The starting design is a nanobody that lies across a helical stretch and a neighbouring strand of its target, a stress responsive A/B barrel domain from Betaproteobacteria.

Starting design: QVQLVESGGGLVQAGDSLRLSCAASGRTDSLKFSGWFRQALGKEREFVAVISLKNGFTYYTDSVKGRFTISRDNAKNTVYLQMNSLKPEDTAVYYCARAKSFFLILLGKGDDPIYWGQGTQVTVSS

Target: MKIRHLVLLRFKQDTPASEQARCMRDFAKLADLIEGIVDFEHGANSSPEGLDKGYTHAAIVTFAGPAFRDAYLDHATHLAFVARLKPWLDEVLVFDYGI

Here is the predicted structure of the unmutated complex.
């Protein structure tokens, strides 16, 4: 059973657009570096309804199964990426579901 | 219930070393990350260091890199902060923390609980 790992990111208000883009490129690179990621997609928020709670970007990491998602969460390469996000990140929301 | 107890704080002179300990008890199996924070008088609590209890990955705030080392003894359910080359700027109450996720420790906030100790005072005189 594949897992979709949905991540909503809220960058700090004064974060340069170039740093936001770099963070999202670094996120995408994890698909090449960590076993069990079968798809990755991301985008900037364009929702017009006023219901986004300030989140600026989303990503979906698709894992081949729950064990790959669990290993990813503890993987040193993923943790290093999260540490590089910290200076720019205000909030994060994570939601996982099976398909 | 989760309980975290810090120890090892004290008054020292600049250049000295101290080792802080954080002993955890209770239902801690899901709390895979442990960190240290500090709060100087009149300032917000700030992140110092984090360790993955599963694989030992560590990360430090820039001002302590090369001087502080976070470590773990999983058999004792204890995390340490070795603080070398202490500066007056390191004066603060130091808190240990545990959480399920790396984000919770790095951000120091979130919807899921972060478990905190009571704090231990470190004072570094010039």
């Amino acid at each position: 059973m594949k897992i979709r790992h949905l991540v909503l990111l809220r960058f700090k208000q004064d974060t340069p657009a170039s740093e936001q883009a770099r963070c999202m490129r670094d996120f995408a690179k994890l698909a090449d570096l960590i076993e069990g990621i079968v798809d990755f997609e991301h985008g900037a928020n364009s929702s017009p309804e006023g219901l986004d709670k300030g989140y600026t970007h989303a990503a979906i990491v698709t894992f081949a199964g729950p064990a790959f998602r669990d290993a990813y969460l503890d993987h040193a390469t993923h943790l290093a990426f999260v540490a590089r996000l910290k200076p720019w990140l205000d909030e994060v929301l994570v939601f996982d579901y099976g398909i | 219930q989760v309980q975290l107890v810090e120890s090892g704080g004290g008054l020292v002179q600049a250049g000295d070393s101290l080792r802080l300990s954080c002993a955890a008890s209770g239902r801690t199996d899901s709390l895979k990350f442990s960190g240290w924070f500090r709060q100087a008088l009149g300032k917000e609590r700030e992140f110092v260091a984090v360790i993955s209890l599963k694989n030992g990955f560590t990360y430090y705030t820039d001002s302590v890199k090369g001087r502080f080392t976070i470590s773990r003894d999983n058999a004792k359910n204890t995390v340490y902060l070795q603080m070398n080359s202490l500066k007056p700027e390191d004066t603060a109450v130091y808190y240990c923390a545990r959480a399920k996720s790396f984000f919770l420790i790095l951000l120091g906030k979130g919807d899921d609980p972060i478990y905190w100790g009571q704090g231990t005072q470190v004072t570094v005189s010039s």

Numbering is sequential along each chain, with no antibody scheme. The nanobody's CDR1 and CDR2 gather around target D74 and L79, while CDR3 covers a hydrophobic patch around target V82 and reaches the acidic D90 and E91.

All structures and outcomes here are computed predictions, not laboratory measurements. Each step makes substitutions in the template, the best nanobody so far, which stays unchanged unless stated.

## Step 1

What does F33Y+F57S do, when both phenylalanines touch target L79 and F57 also covers A76 and A80? Predicted affinity falls. Both new residues hydrogen-bond to target D74, which loses its salt bridge with binder K32. The polar gains may not repay the lost hydrophobic packing.

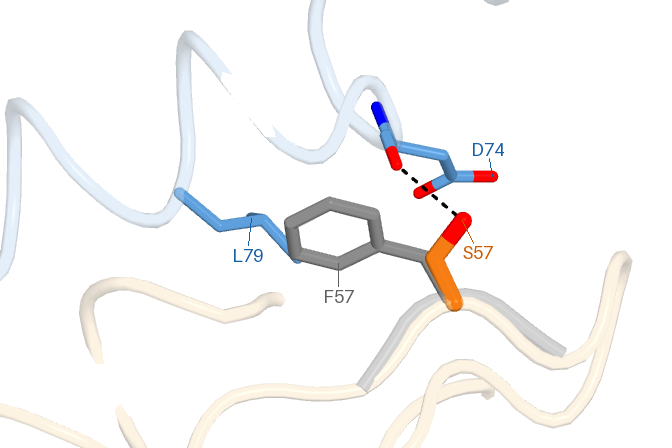
F57S near target D74 and L79, with the old binder laid onto the new pose (old side chain gray, new orange, target residues blue). Only one of the repeated predictions is pictured each time, with dashes for its possible hydrogen bonds; the text goes by what most predictions agree on, which may be fewer bonds.

## Step 2

Binder N55 hydrogen-bonds to the backbone of target D74, so how does N55Y fare? It is expected to reduce affinity sharply. No reliable pose emerges; perhaps the ring cannot fit where the small amide bonds.

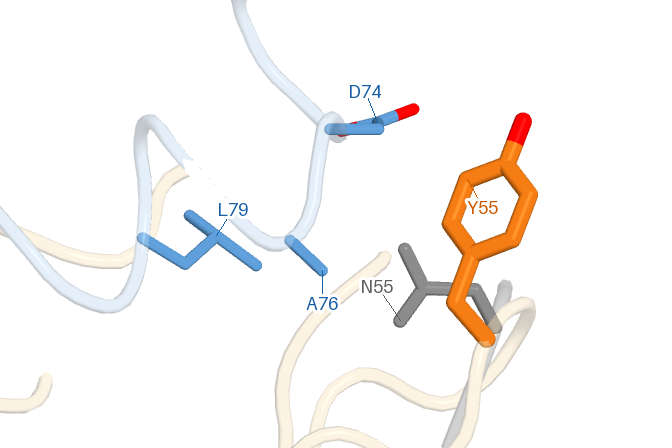
N55Y beside target D74, A76 and L79.

## Step 3

What about F33Y+L106F, where F33 touches target L79 and L106 touches V82, A83 and K86? Predicted affinity drops. F106 keeps leucine's contacts, while Y33 trades L79 for a hydrogen bond to target D74, and binder K32 loses its salt bridge. Either substitution could be responsible.

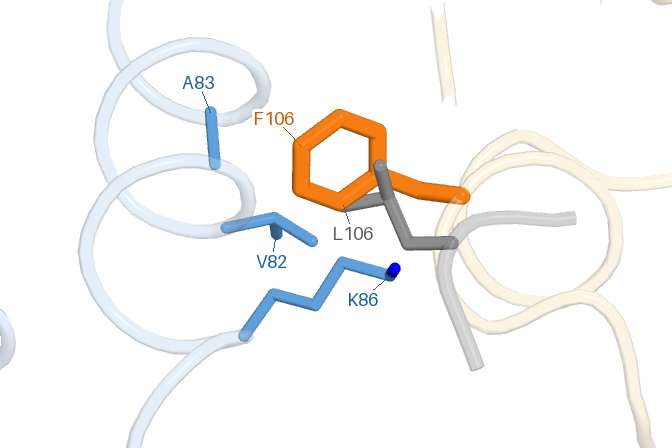
L106F with target V82, A83 and K86.

## Step 4

F57 rests on target A76, L79 and A80; what follows from F57W? The substitution is expected to reduce affinity. Tryptophan reaches the same residues, although framework F47 loses touch with target K86. The local contacts offer no clear explanation.

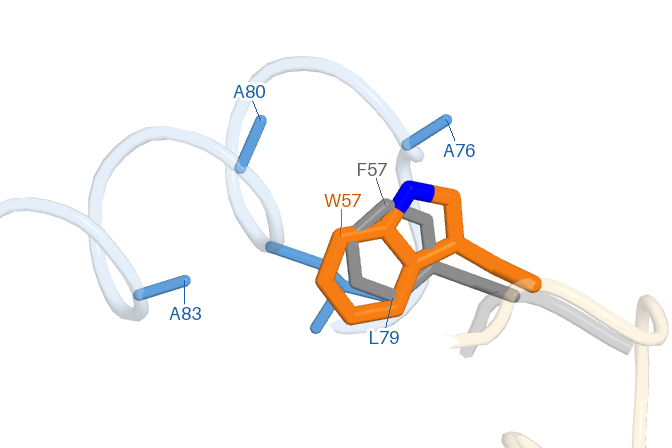
F57W with target A76, L79, A80 and A83.

## Step 5

How does Y59Q fare, replacing a ring that lies against target A83? Predicted affinity declines. Glutamine still touches A83, but target K86 loses its packing with binder F47 and its backbone hydrogen bond with binder L106. The ring may help seat this region.

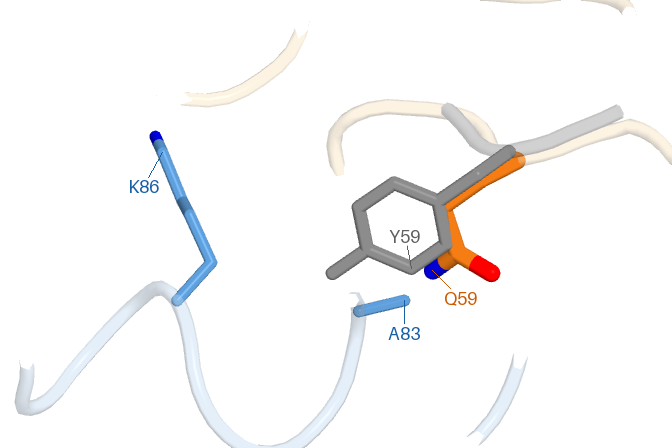
Y59Q near target A83 and K86.

## Step 6

S52 grazes target L79, and F102 covers L79, V82 and A83, so what does S52R+F102T do? Predicted affinity falls steeply, and the nanobody's placement becomes uncertain. Crowding by arginine, loss of the ring, or both could explain it.

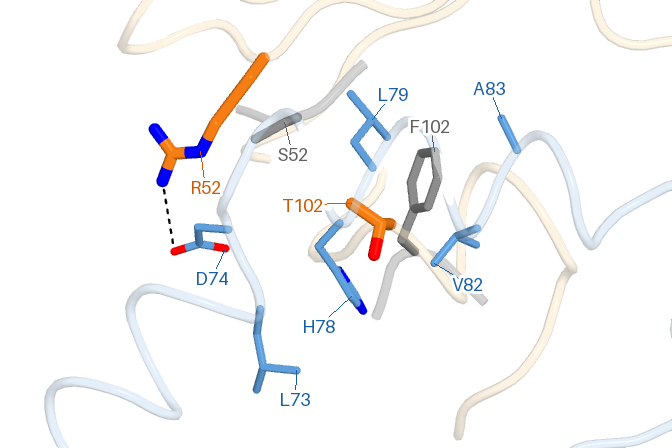
S52R+F102T with target D74, L79, V82 and A83.

## Step 7

What happens with F103R, where phenylalanine sits among target V82, L85, L89 and V92? A large loss of affinity is expected. There is no dependable pose to inspect, but burying a charge among these hydrophobic residues is probably costly.

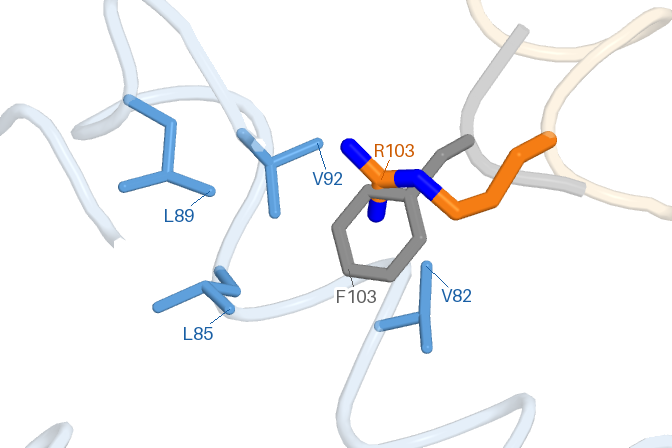
F103R among target V82, L85, L89 and V92.

## Step 8

How does F102H alone affect a position touching target L79, V82 and A83? Predicted affinity plunges, leaving the pose unresolved. Histidine is aromatic but smaller and more polar, so it likely makes a poorer cover for this nonpolar surface.

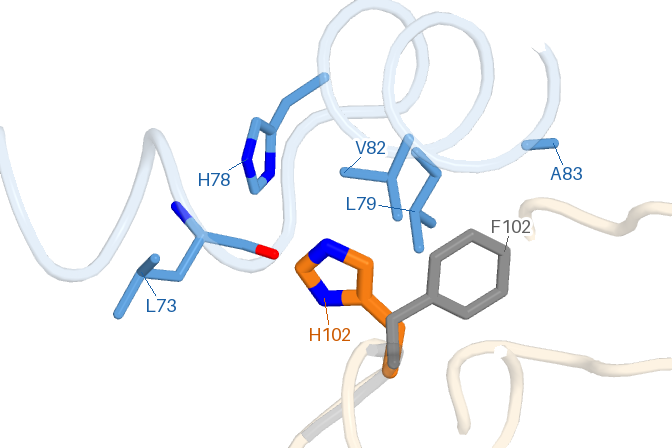
F102H near target H78, L79, V82 and A83.

## Step 9

What does F57L do to the design, given the ring's contacts with target A76, L79 and A80? It lowers predicted affinity. Leucine touches target H75 and A76 but leaves L79 and A80, and binder K32 loses its salt bridge. Shape seems to matter alongside hydrophobicity.

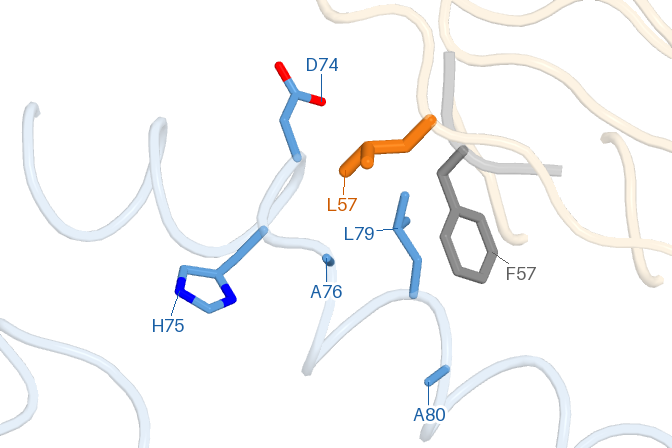
F57L with target H75, A76, L79 and A80.

## Step 10

L107 brushes target L89, D90 and V92, while K109 forms salt bridges with D90 and E91; what comes of L107V+K109P? Affinity is expected to fall greatly, and no pose is trustworthy. Proline removes the charge and may distort CDR3, though valine could contribute.

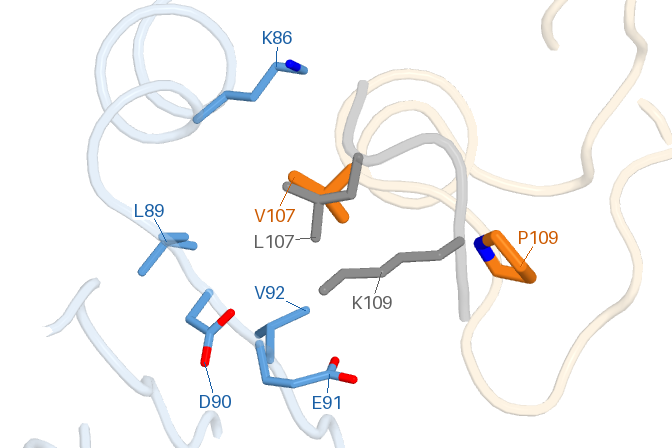
L107V+K109P near target L89, D90, E91 and V92.

## Step 11

What does F103M+L106F do, with F103 on target V82, L85, L89 and V92, and L106 on V82, A83 and K86? Predicted affinity decreases. M103 retains only V82, while F106 loses that contact. Thinner coverage of the hydrophobic patch is a plausible cause.

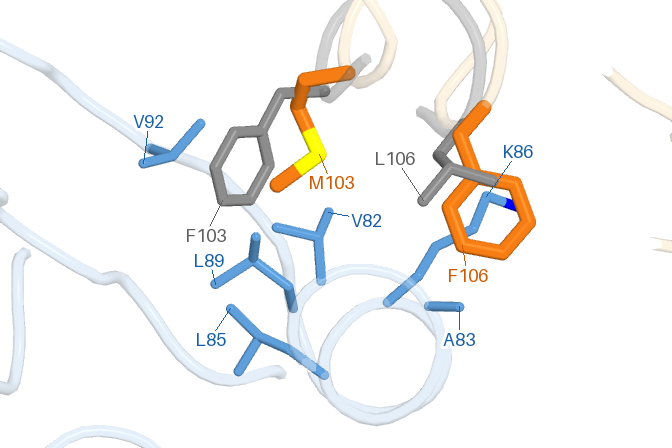
F103M+L106F with target V82, A83, L85, K86, L89 and V92.

## Step 12

With Y59 against target A83 and K109 paired with D90 and E91, how does Y59R+K109T fare? It is expected to reduce affinity severely. The pose is uncertain, but threonine cannot form salt bridges, and arginine might repel target K86.

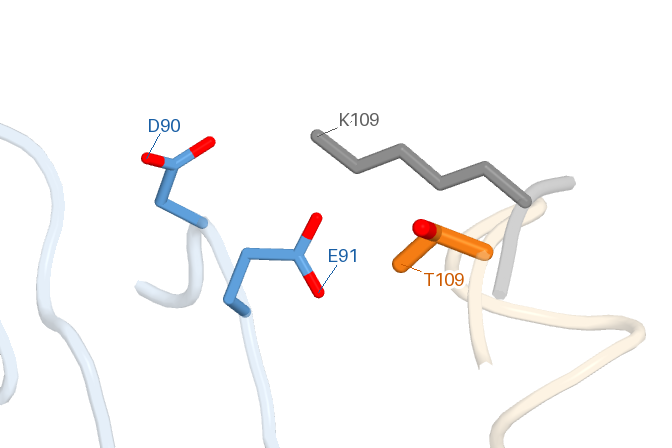
K109T near target D90 and E91, with the variant laid onto the earlier design's pose.

## Step 13

What about F103V+L106P, where F103 spans the patch from target V82 to V92 and L106 makes a backbone hydrogen bond to K86? Predicted affinity drops far below the template's, without a settled pose. Valine may be too short, and proline may disturb the backbone.

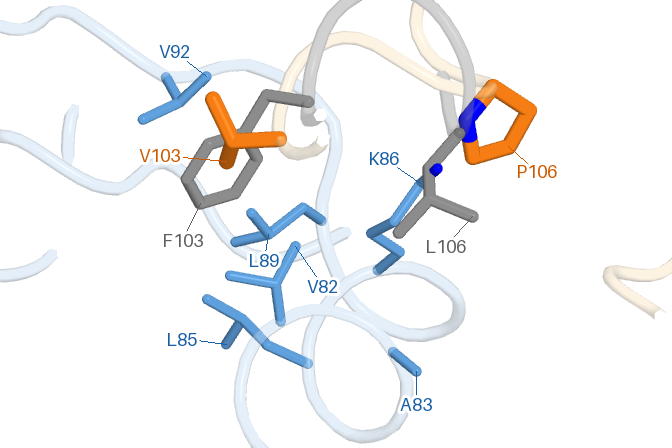
F103V+L106P with target V82, A83, L85, K86, L89 and V92.

## Step 14

S52 skims target L79, and F103 contacts V82, L85, L89 and V92, so what does S52A+F103Y do? Predicted affinity rises, and this design becomes the template. Both positions keep their contacts. Binder L107 now presses against target L89, while binder K54 loses its salt bridge to D74 and F102 leaves A83. CDR3 may settle more snugly, but neither substitution can be credited alone.

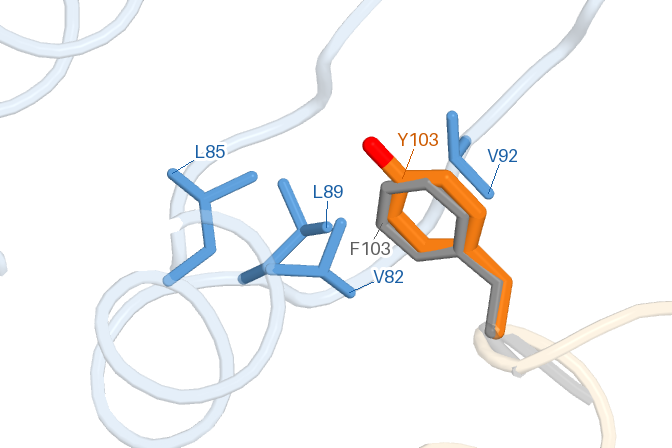
F103Y among target V82, L85, L89 and V92.

## Step 15

How does F33L fare, where the ring leans on target L79? Expected affinity falls sharply, and the complex has no reliable arrangement. Leucine is also hydrophobic, which suggests that the ring's reach or flatness matters.

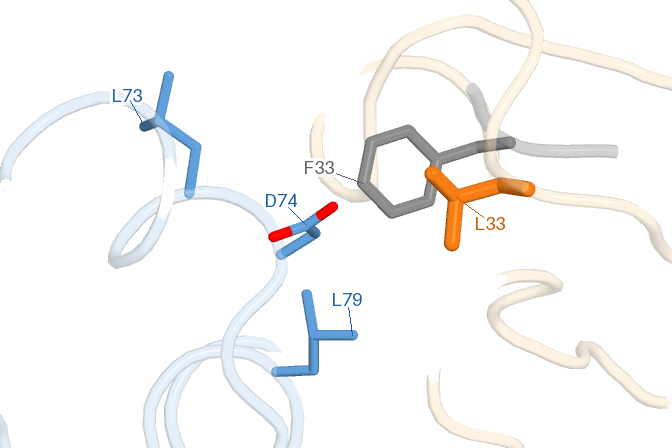
F33L near target L73, D74 and L79.

## Step 16

K32 forms a salt bridge with target D74, and L106 lies on V82, A83 and K86; what follows from K32R+L106F? Predicted affinity goes down. Arginine keeps the bridge and F106 the packing, but the backbone hydrogen bond to K86 disappears. That loss may contribute, although F106 keeps the bond in earlier steps.

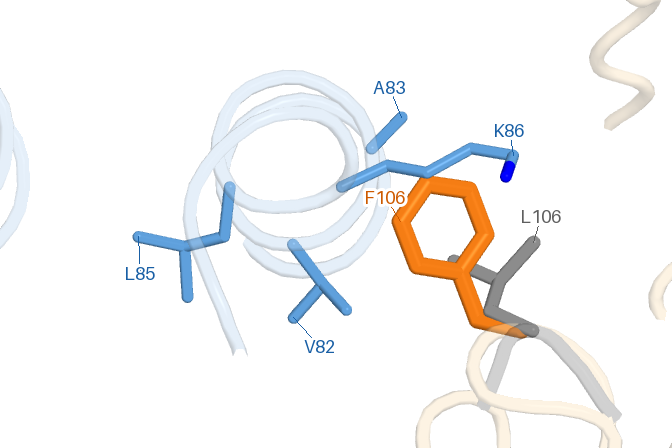
L106F with target V82, A83, L85 and K86.

## Step 17

What does F33D do at the contact with target L79? It is expected to reduce affinity greatly. No convincing pose remains, perhaps because aspartate gives up the ring's packing and brings a negative charge near target D74.

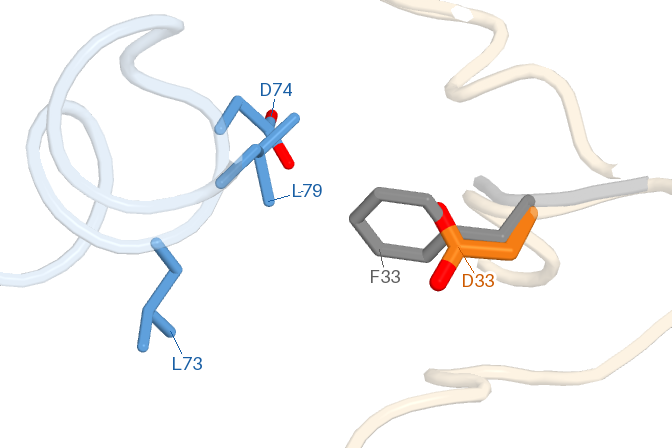
F33D near target L73, D74 and L79, with the variant laid onto the earlier design's pose.

## Step 18

K54 lightly touches target D74 in this template, so how does K54S fare? It is expected to enhance affinity and joins the template. Serine hydrogen-bonds to D74, and binder F33 gains packing there too. A short hydroxyl side chain probably meets the aspartate with less loss of freedom than a long lysine.

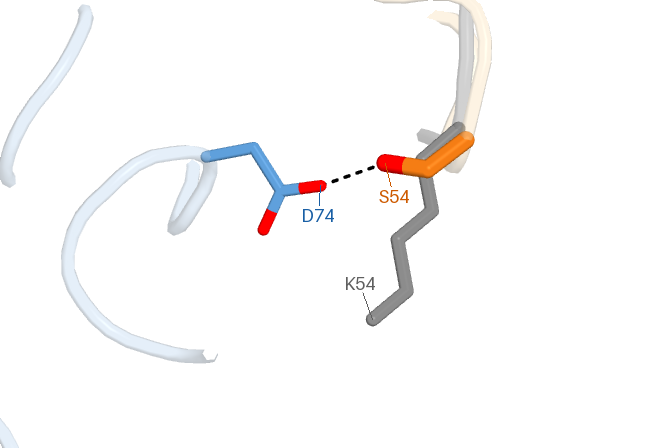
K54S beside target D74.

## Step 19

What comes of K100R+F102I, when K100 has no steady target contact and F102 touches L79 and V82? Predicted affinity falls steeply. R100 also lacks a steady partner, and I102 touches the same two residues, so the contacts do not explain the drop.

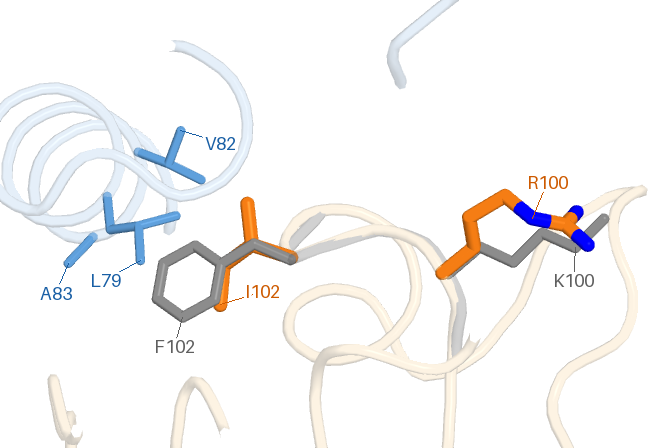
K100R+F102I with target L79, V82 and A83.

## What the target wants

The best design carries S52A+K54S+F103Y, with a confidently modelled interface and a predicted affinity far above that of the start.

Final design: QVQLVESGGGLVQAGDSLRLSCAASGRTDSLKFSGWFRQALGKEREFVAVIALSNGFTYYTDSVKGRFTISRDNAKNTVYLQMNSLKPEDTAVYYCARAKSFYLILLGKGDDPIYWGQGTQVTVSS

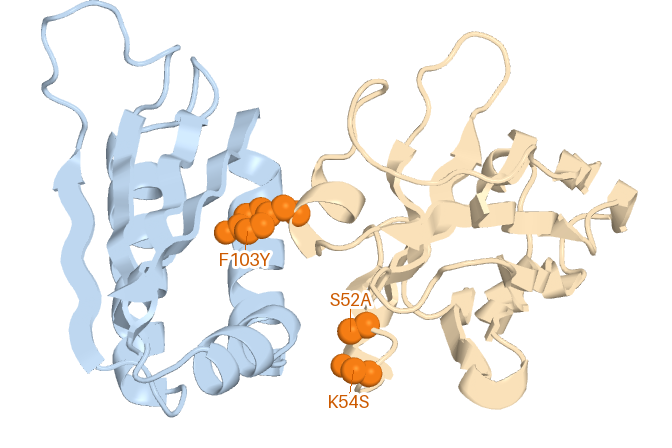
The final complex, with the target pale blue, the binder pale orange and side chains that differ from the start as orange spheres.

The predictions favor a broad hydrophobic centre built largely from aromatic rings. Binder F33, F57 and F102 surround target L79, and no tested replacement improves on phenylalanine there. Binder Y103 covers target V82, L85, L89 and V92, with tyrosine favored in company with the small A52. Binder F47, Y59 and L106 hold target K86, and L106 adds a backbone hydrogen bond.

At the edges, the predictions favor short polar side chains, S54 and N55, against target D74, and a positive K109 against D90 and E91, despite the nearby target R10. They argue against charged or smaller residues in place of the central rings, and against extra bulk at binder positions 55 and 57. Prolines in CDR3 and L106F also appear only in designs with lower predicted affinity, though always alongside another substitution.